Our target is a zinc finger CGNR domain-containing protein from Actinomycetes: MDTAEARAIDEALLIDLLNTTPVVDDQPIDLLAGVADGRDWLSARGGTGSVEELRVCRAVRDDLQRVVRGEASPSSLRTYLDGLSRVPVLTDDALDWNLQVAEDRRLAARIVLAWAEIRETIPGALRPCANDECRLFLLDRSRAGTARWCSMATCGNKMKARRHRARAAGD

We start from this antibody Fv, numbered sequentially along each chain: VH: QVQLQQSDAELVKPGASVKISCKASGYTIEDFSMHWAKQKPEQGLEWIGYIYLSLGLIKYNEKFKGKATLTADKSSSTAYMQLNSLTSEDSAVYFCKRGYLGHWGQGTTLTVSS VL: DIQMTQSPASLSVSVGETVTITCRASENAVLGIAWYQQKQGKSPQLLVYAASLLADGVPSRFSGSGSGTQYSLKINSLQSEDFGSYYCQHSSWDSSTFGGGTRLEIK

The predicted pose of the binder on its target:
Amino acid sequence: MDTAEARAIDEALLIDLLNTTPVVDDQPIDLLAGVADGRDWLSARGGTGSVEELRVCRAVRDDLQRVVRGEASPSSLRTYLDGLSRVPVLTDDALDWNLQVAEDRRLAARIVLAWAEIRETIPGALRPCANDECRLFLLDRSRAGTARWCSMATCGNKMKARRHRARAAGD
Amino acid sequence: QVQLQQSDAELVKPGASVKISCKASGYTIEDFSMHWAKQKPEQGLEWIGYIYLSLGLIKYNEKFKGKATLTADKSSSTAYMQLNSLTSEDSAVYFCKRGYLGHWGQGTTLTVSS
Amino acid sequence: DIQMTQSPASLSVSVGETVTITCRASENAVLGIAWYQQKQGKSPQLLVYAASLLADGVPSRFSGSGSGTQYSLKINSLQSEDFGSYYCQHSSWDSSTFGGGTRLEIK
């Protein structure tokens, strides 16, 4: 797996984790609330699927959601990098750098590192959906940098329809 | 060991309805999503939707809204898919599947013929 | 929904050859990408998930790769038991789409 593929995977992990608390039919849902399915959710993304990994990933999700919303300092994420190191591994083909961390904390560490890279390289690109009833996030890599909604399918069309109904009702 | 046992093949007339079952064993059915997929002979697979009891979620592929209805019964550990207003386009093998990394049922062949 | 375009639709190859099957997603799909093998008359079996992770019990001659919108399943040193159909799938929490499939036949 090359470096660009690894970065794309970690960015996708970050967005997927941030978006595990959707609002469905006006009810907040936590896709990680069920222990059995939450562990399956992590295993499907290359995690250990342990109960401890689920606990750590819920915690880092909640902290990252607050940080991205501007409700908490980035320093609140430091604990997820505890005990982390990169170890050089020389192979016949290259010098590789292995992330060394407890296996149950590896996903959380990768996700925080991905967030840090996005913050440094494309500041402001990761942000909450502009629909205040939506709990989802978007990563806007577009040149214009003006996307407001997590997706047109989820919130863009919903907000357009809501405004249309309000005008029809005389608002 | 997780097993998903589906109901037997069905031969039905156009306009009828059918209810295909998927009996789960080896785990608690409400703890995972149960997915359904359609496969026509010598063709690809289409995702129909899932039911996830413990989260109170039912999601459908838009193509199958109004065609398929997903339910599940915790006490019998059985998921169901009802297909309505059958036409020949509904003739296919239908599979249930547990979750993301999960096990597949053996498939249920539905034949809609006049 | 993300659309998946799988190619080729069929492929005739000999035992021992290396095979590559591709899927193109209509948008970035990496974590939701899985690959399945289906023998005639059987249920699909998971080979690869999260684009590149091998499912338990799958021989190491199978590998998945890709990112963004381009994904591949590679089979090194094809064995006689590898003939059958292959499907890619993208899944998210609220939708899923399969590729059109690839029938792998003995030459």

Every structure and effect I describe comes from computational prediction rather than measurement.

As a variant of the starting design, VH F32→Y in CDR-H1, VH Y100→W in CDR-H3 and VL L53→K in CDR-L2 together make a stronger predicted binder. The pose shifts. VH Y32 keeps phenylalanine's contacts with target A36, D37 and D40. VH W100 retains the packing on target W41 and the backbone hydrogen bond to D40, while its indole adds a hydrogen bond to D37. VL K53 bonds to the backbone of target G46 and G47, in a loop leucine only grazed. VH D31 and S33 also gain bonds to target D37. We can't divide the credit, but this becomes the design we build on, our parent.

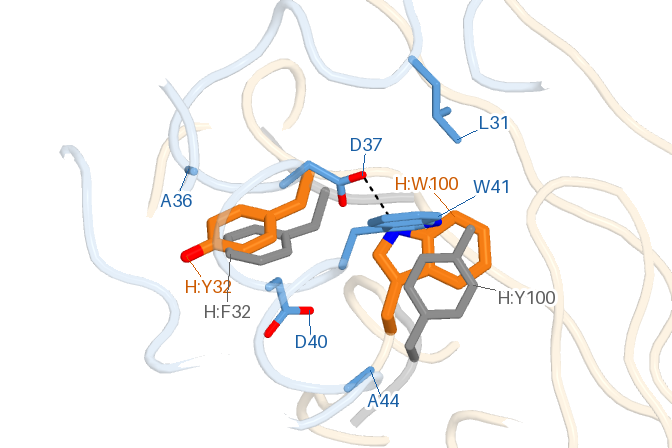
VH Y100→W and F32→Y near target D37, D40 and W41, with old side chains in gray, new ones in orange and target residues in blue. In every panel, a dashed line is a polar contact in that particular model; the text goes by what most predictions agree on, which may be fewer bonds.

The short version for VH W100→V: likely much worse binding. Valine merely brushes target A44, giving up tryptophan's contacts with D37, D40 and W41. A small branched side chain presumably cannot fill the space an aromatic ring occupies here. We keep tryptophan.

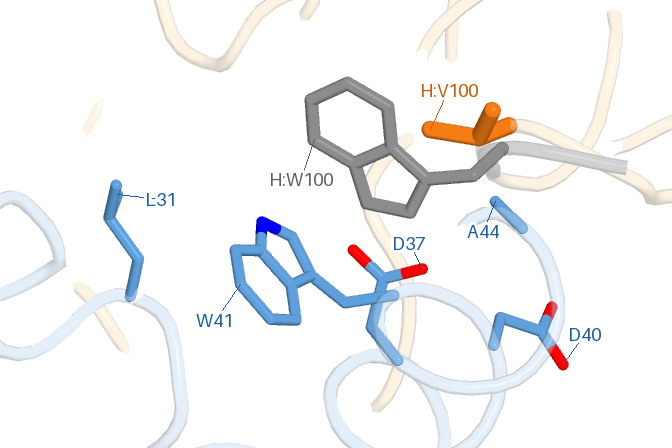
VH W100→V with target L31, D37, D40, W41 and A44.

If we introduce VH L57→F in CDR-H2, VH L101→D in CDR-H3 and VL S91→P in CDR-L3, we expect far looser binding. No reliable pose emerges. In the parent, VH L57 rests on target V24, VH L101 on S43 and A44, and VL S91 bonds through its backbone to R45. Aspartate beside target D40 could be repelled, and proline could distort its loop, but neither is tested alone. The parent stays.

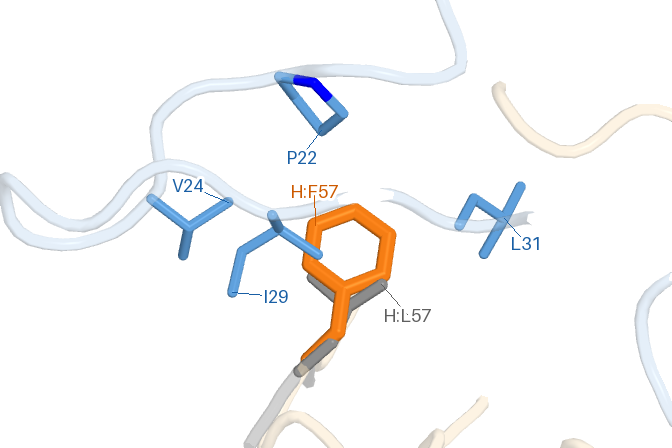
VH L57→F laid onto the parent's pose, near target P22, V24, I29 and L31.

With VH Y32→F, VL K53→L and VL S91→K, the binder is predicted to bind much less tightly. The pose moves, and none of these positions holds a steady contact, so their links to target A36, D37, D40 and R45 through G47 disappear. The first two mutations restore starting residues, which makes VL K91 a suspect, perhaps crowded or repelled by target R45. That remains an inference, and we discard the set.

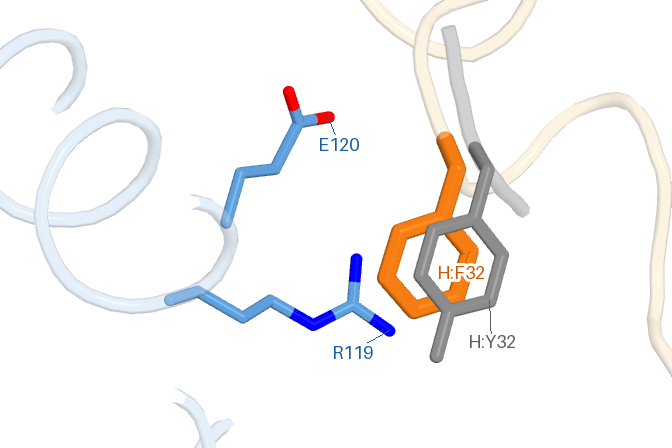
VH Y32→F near target R119 and E120, with the parent laid onto the new pose.

We check VL V30→G, in CDR-L1, in silico, and it looks like an upgrade. Valine had no steady contact, and glycine only grazes target A12. The action is next door: VL N28 gains a hydrogen bond to the backbone of target A8, and VL L31 trades target A12 and L13 for I9 and R45. Glycine's flexibility may let the loop settle differently against this helix. This is our new parent.

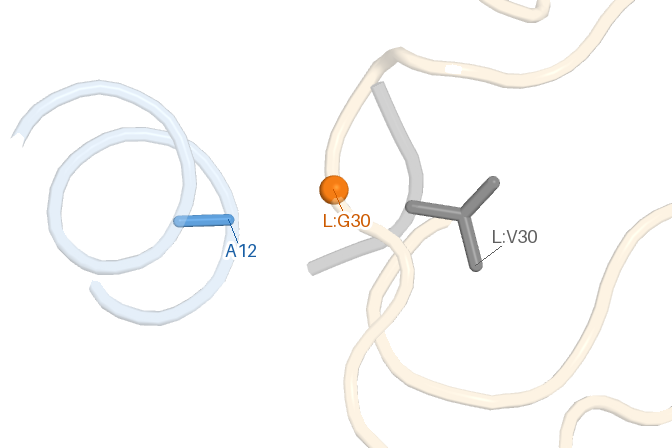
VL V30→G beside target A12.

As a variant of that parent, VL S91→G is predicted to be about as effective a binder. The hydrogen bond to target R45 comes from the backbone and survives, so the serine side chain seems dispensable. VH Y32 and W100 lose contact with target D40 at no apparent net cost. We stay with serine.

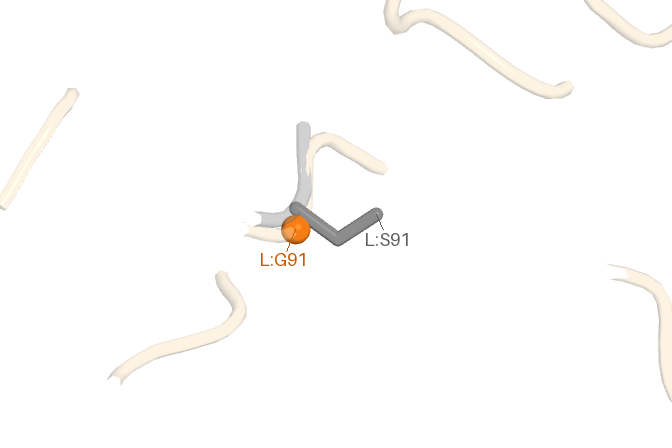
A close-up of VL S91→G, with no target residue near enough to draw.

The short version for VH Y32→L and S33→T in CDR-H1, plus VL L31→S in CDR-L1: likely no change. Leucine covers target A36, D37 and D40 as tyrosine did. Threonine, which also has a hydroxyl, preserves serine's backbone and side-chain bonds to target D37. VL S31 largely lets go of target I9 and R45, while VL A50 gains a backbone bond to A44. Gains and losses may be cancelling, and the parent stands.

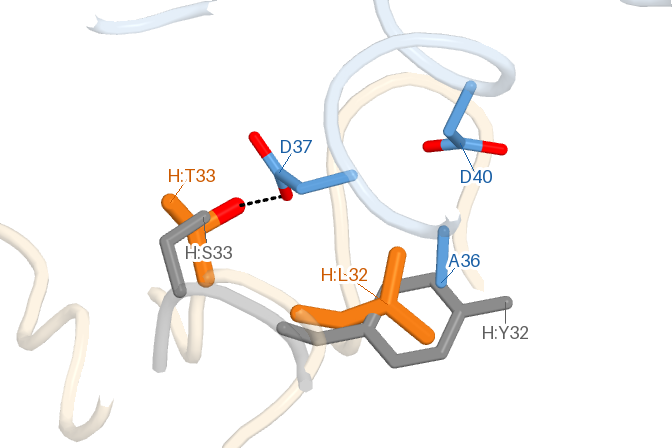
VH Y32→L and S33→T with target A36, D37 and D40.

If we introduce VH Y32→Q along with VH G99→P and W100→L in CDR-H3, the prediction is far looser binding. The complex cannot be placed with confidence. In the parent, all three positions lie by target D37 and D40, though the glycine scarcely touches them. Losing the tryptophan ring echoes the valine trial, but proline could also reshape the loop, and glutamine could pack poorly. We keep none of them.

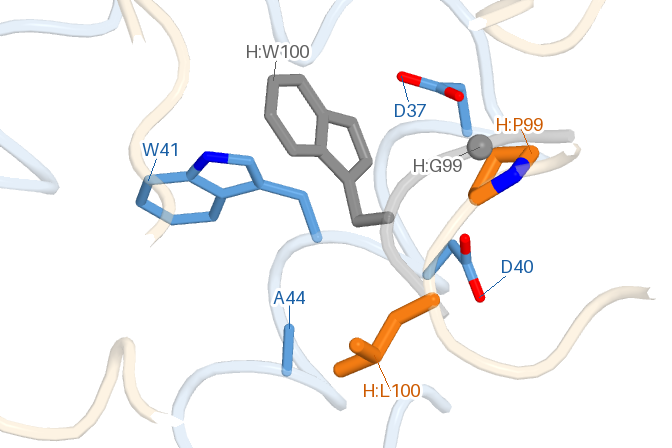
VH W100→L and G99→P laid onto the parent's pose, near target D37, D40, W41 and A44.

With VL A29→I, L31→Y and G32→A, all in CDR-L1, the binder appears in the model to bind more tightly. VL I29 now grazes target A12, and VL A32 lightly touches A44 and R45. VL Y31 keeps leucine's packing on target I9 but drops R45. Elsewhere, VL N28 gains a bond to the backbone of target I9, and VH Y52 and W100 take over target L31 from VL W93. The benefit may lie in how the whole Fv sits, rather than in any one side chain. All three mutations enter the parent.

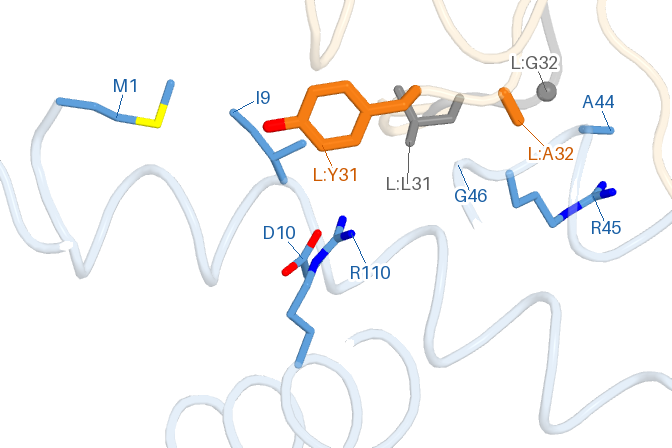
VL L31→Y and G32→A amid target residues including I9, A44 and R45.

Checked in silico, VH S33→P looks like a downgrade. Serine bonds to target D37 through backbone and side chain, whereas proline, with neither an amide hydrogen nor a hydroxyl, only brushes it. Neighbouring VH D31 loses its backbone bond to that aspartate too. VH Y52 picks up a bond there, apparently not enough to compensate. Serine stays.

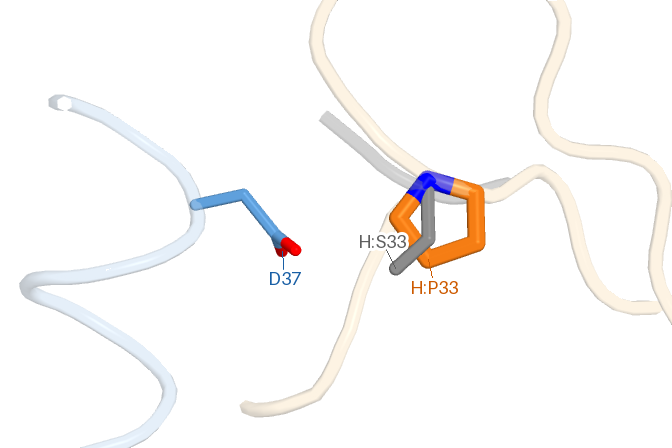
VH S33→P beside target D37.

As a variant of the parent, the combination of VL G30→F, VL Y31→S and the framework mutation VL Y49→N is a much weaker predicted binder. Phenylalanine does pack on target A12, and asparagine swaps tyrosine's packing on S43 for a bond to its backbone. But VL S31 and N28 lose their hold on target I9, and the VH contacts recently gained at target L31 go too. Serine at VL 31 was tolerated in an earlier combination, so bulk at VL 30 may matter, though we can't isolate it. The parent is unchanged.

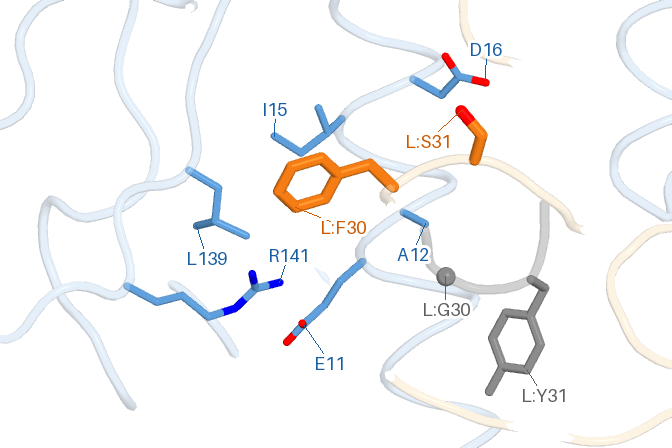
VL G30→F and Y31→S near target residues including E11, A12, I15 and D16, with the parent laid onto the new pose.

The short version for VH Y52→S, in CDR-H2: predicted binding hardly changes. Tyrosine packs on target L31 and D37, and serine makes no steady contact. VL W93 returns to target L31, and VH W100 packs against D37 instead of hydrogen bonding to it. Those neighbours may be covering for the missing ring. We retain tyrosine.

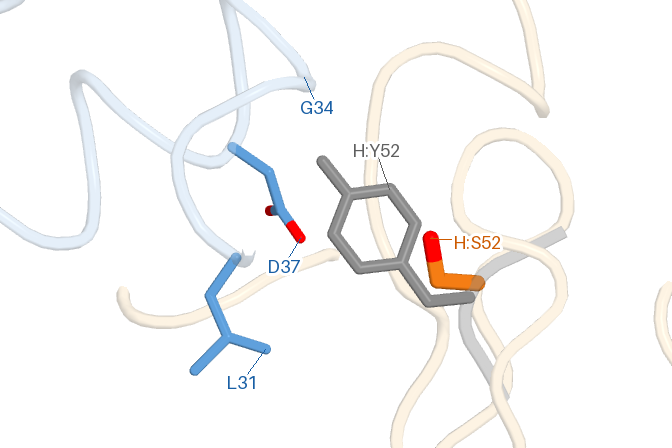
VH Y52→S with target L31, G34 and D37.

If we introduce VH L101→V, we expect steady binding. The shorter side chain loses target S43 but still packs on A44, and the backbone bond to D40 remains. A modest hydrophobic residue seems sufficient here. With nothing gained, leucine stays.

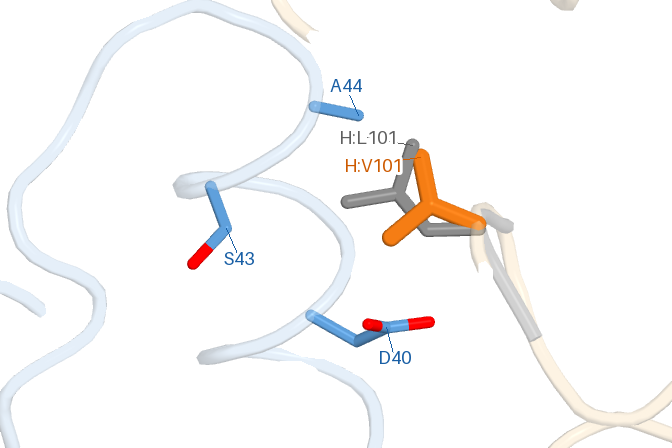
VH L101→V with target D40, S43 and A44.

With VH D31→N, L57→E and L101→P, one in each heavy-chain CDR, the binder is predicted to bind far less tightly. There is no trustworthy pose to inspect. Proline would remove the amide hydrogen that probably bonds VH 101 to target D40, and glutamate would put a charge against hydrophobic target V24. Asparagine could in principle keep the backbone bond to target D37. The causes stay entangled, and we set this variant aside.

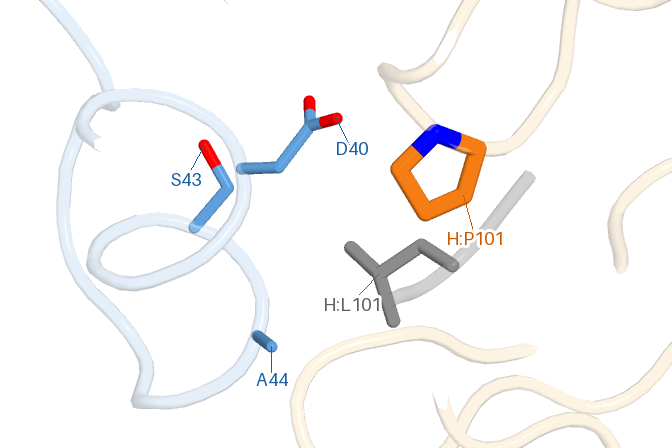
VH L101→P with target D40, S43 and A44.

So our best design carries VH F32→Y and Y100→W, with VL A29→I, V30→G, L31→Y, G32→A and L53→K. It has a confidently modelled interface and is predicted to bind far better than the start: VH: QVQLQQSDAELVKPGASVKISCKASGYTIEDYSMHWAKQKPEQGLEWIGYIYLSLGLIKYNEKFKGKATLTADKSSSTAYMQLNSLTSEDSAVYFCKRGWLGHWGQGTTLTVSS VL: DIQMTQSPASLSVSVGETVTITCRASENIGYAIAWYQQKQGKSPQLLVYAASKLADGVPSRFSGSGSGTQYSLKINSLQSEDFGSYYCQHSSWDSSTFGGGTRLEIK

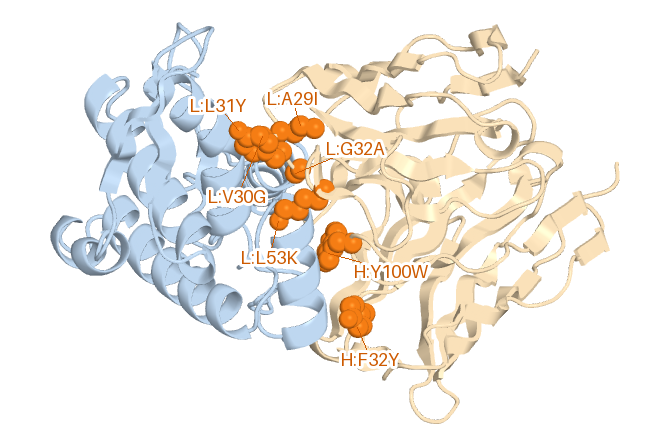
The final complex, with the target in pale blue, the binder in pale orange and side chains that differ from the start as orange spheres.

What does this target want? The predictions favor a firm hold on its helix around D37, D40 and W41. That means a large aromatic at VH 100, where tryptophan has the clearest support, and a small hydroxyl residue at VH 33. VH 32 needs a side chain that packs, such as tyrosine or apparently leucine, and VH 101 takes leucine or valine with its backbone free to bond.

Around that core, the favored design has glycine at VL 30, with VL N28 and Y31 against target I9. VL K53 reaches the backbone of target G46 and G47, while VH L55, VH L57 and VL W93 cover the hydrophobic patch at target P22, V24 and L31. The side chains at VH 52 and VL 91 can each shrink with little predicted cost.

The clearest things to avoid are valine at VH 100 and proline at VH 33. Proline or lysine at VL 91, proline at VH 99 or 101, acidic residues at VH 57 or 101, and bulk at VL 30 also warrant caution, although we only see them lose in combination with other mutations.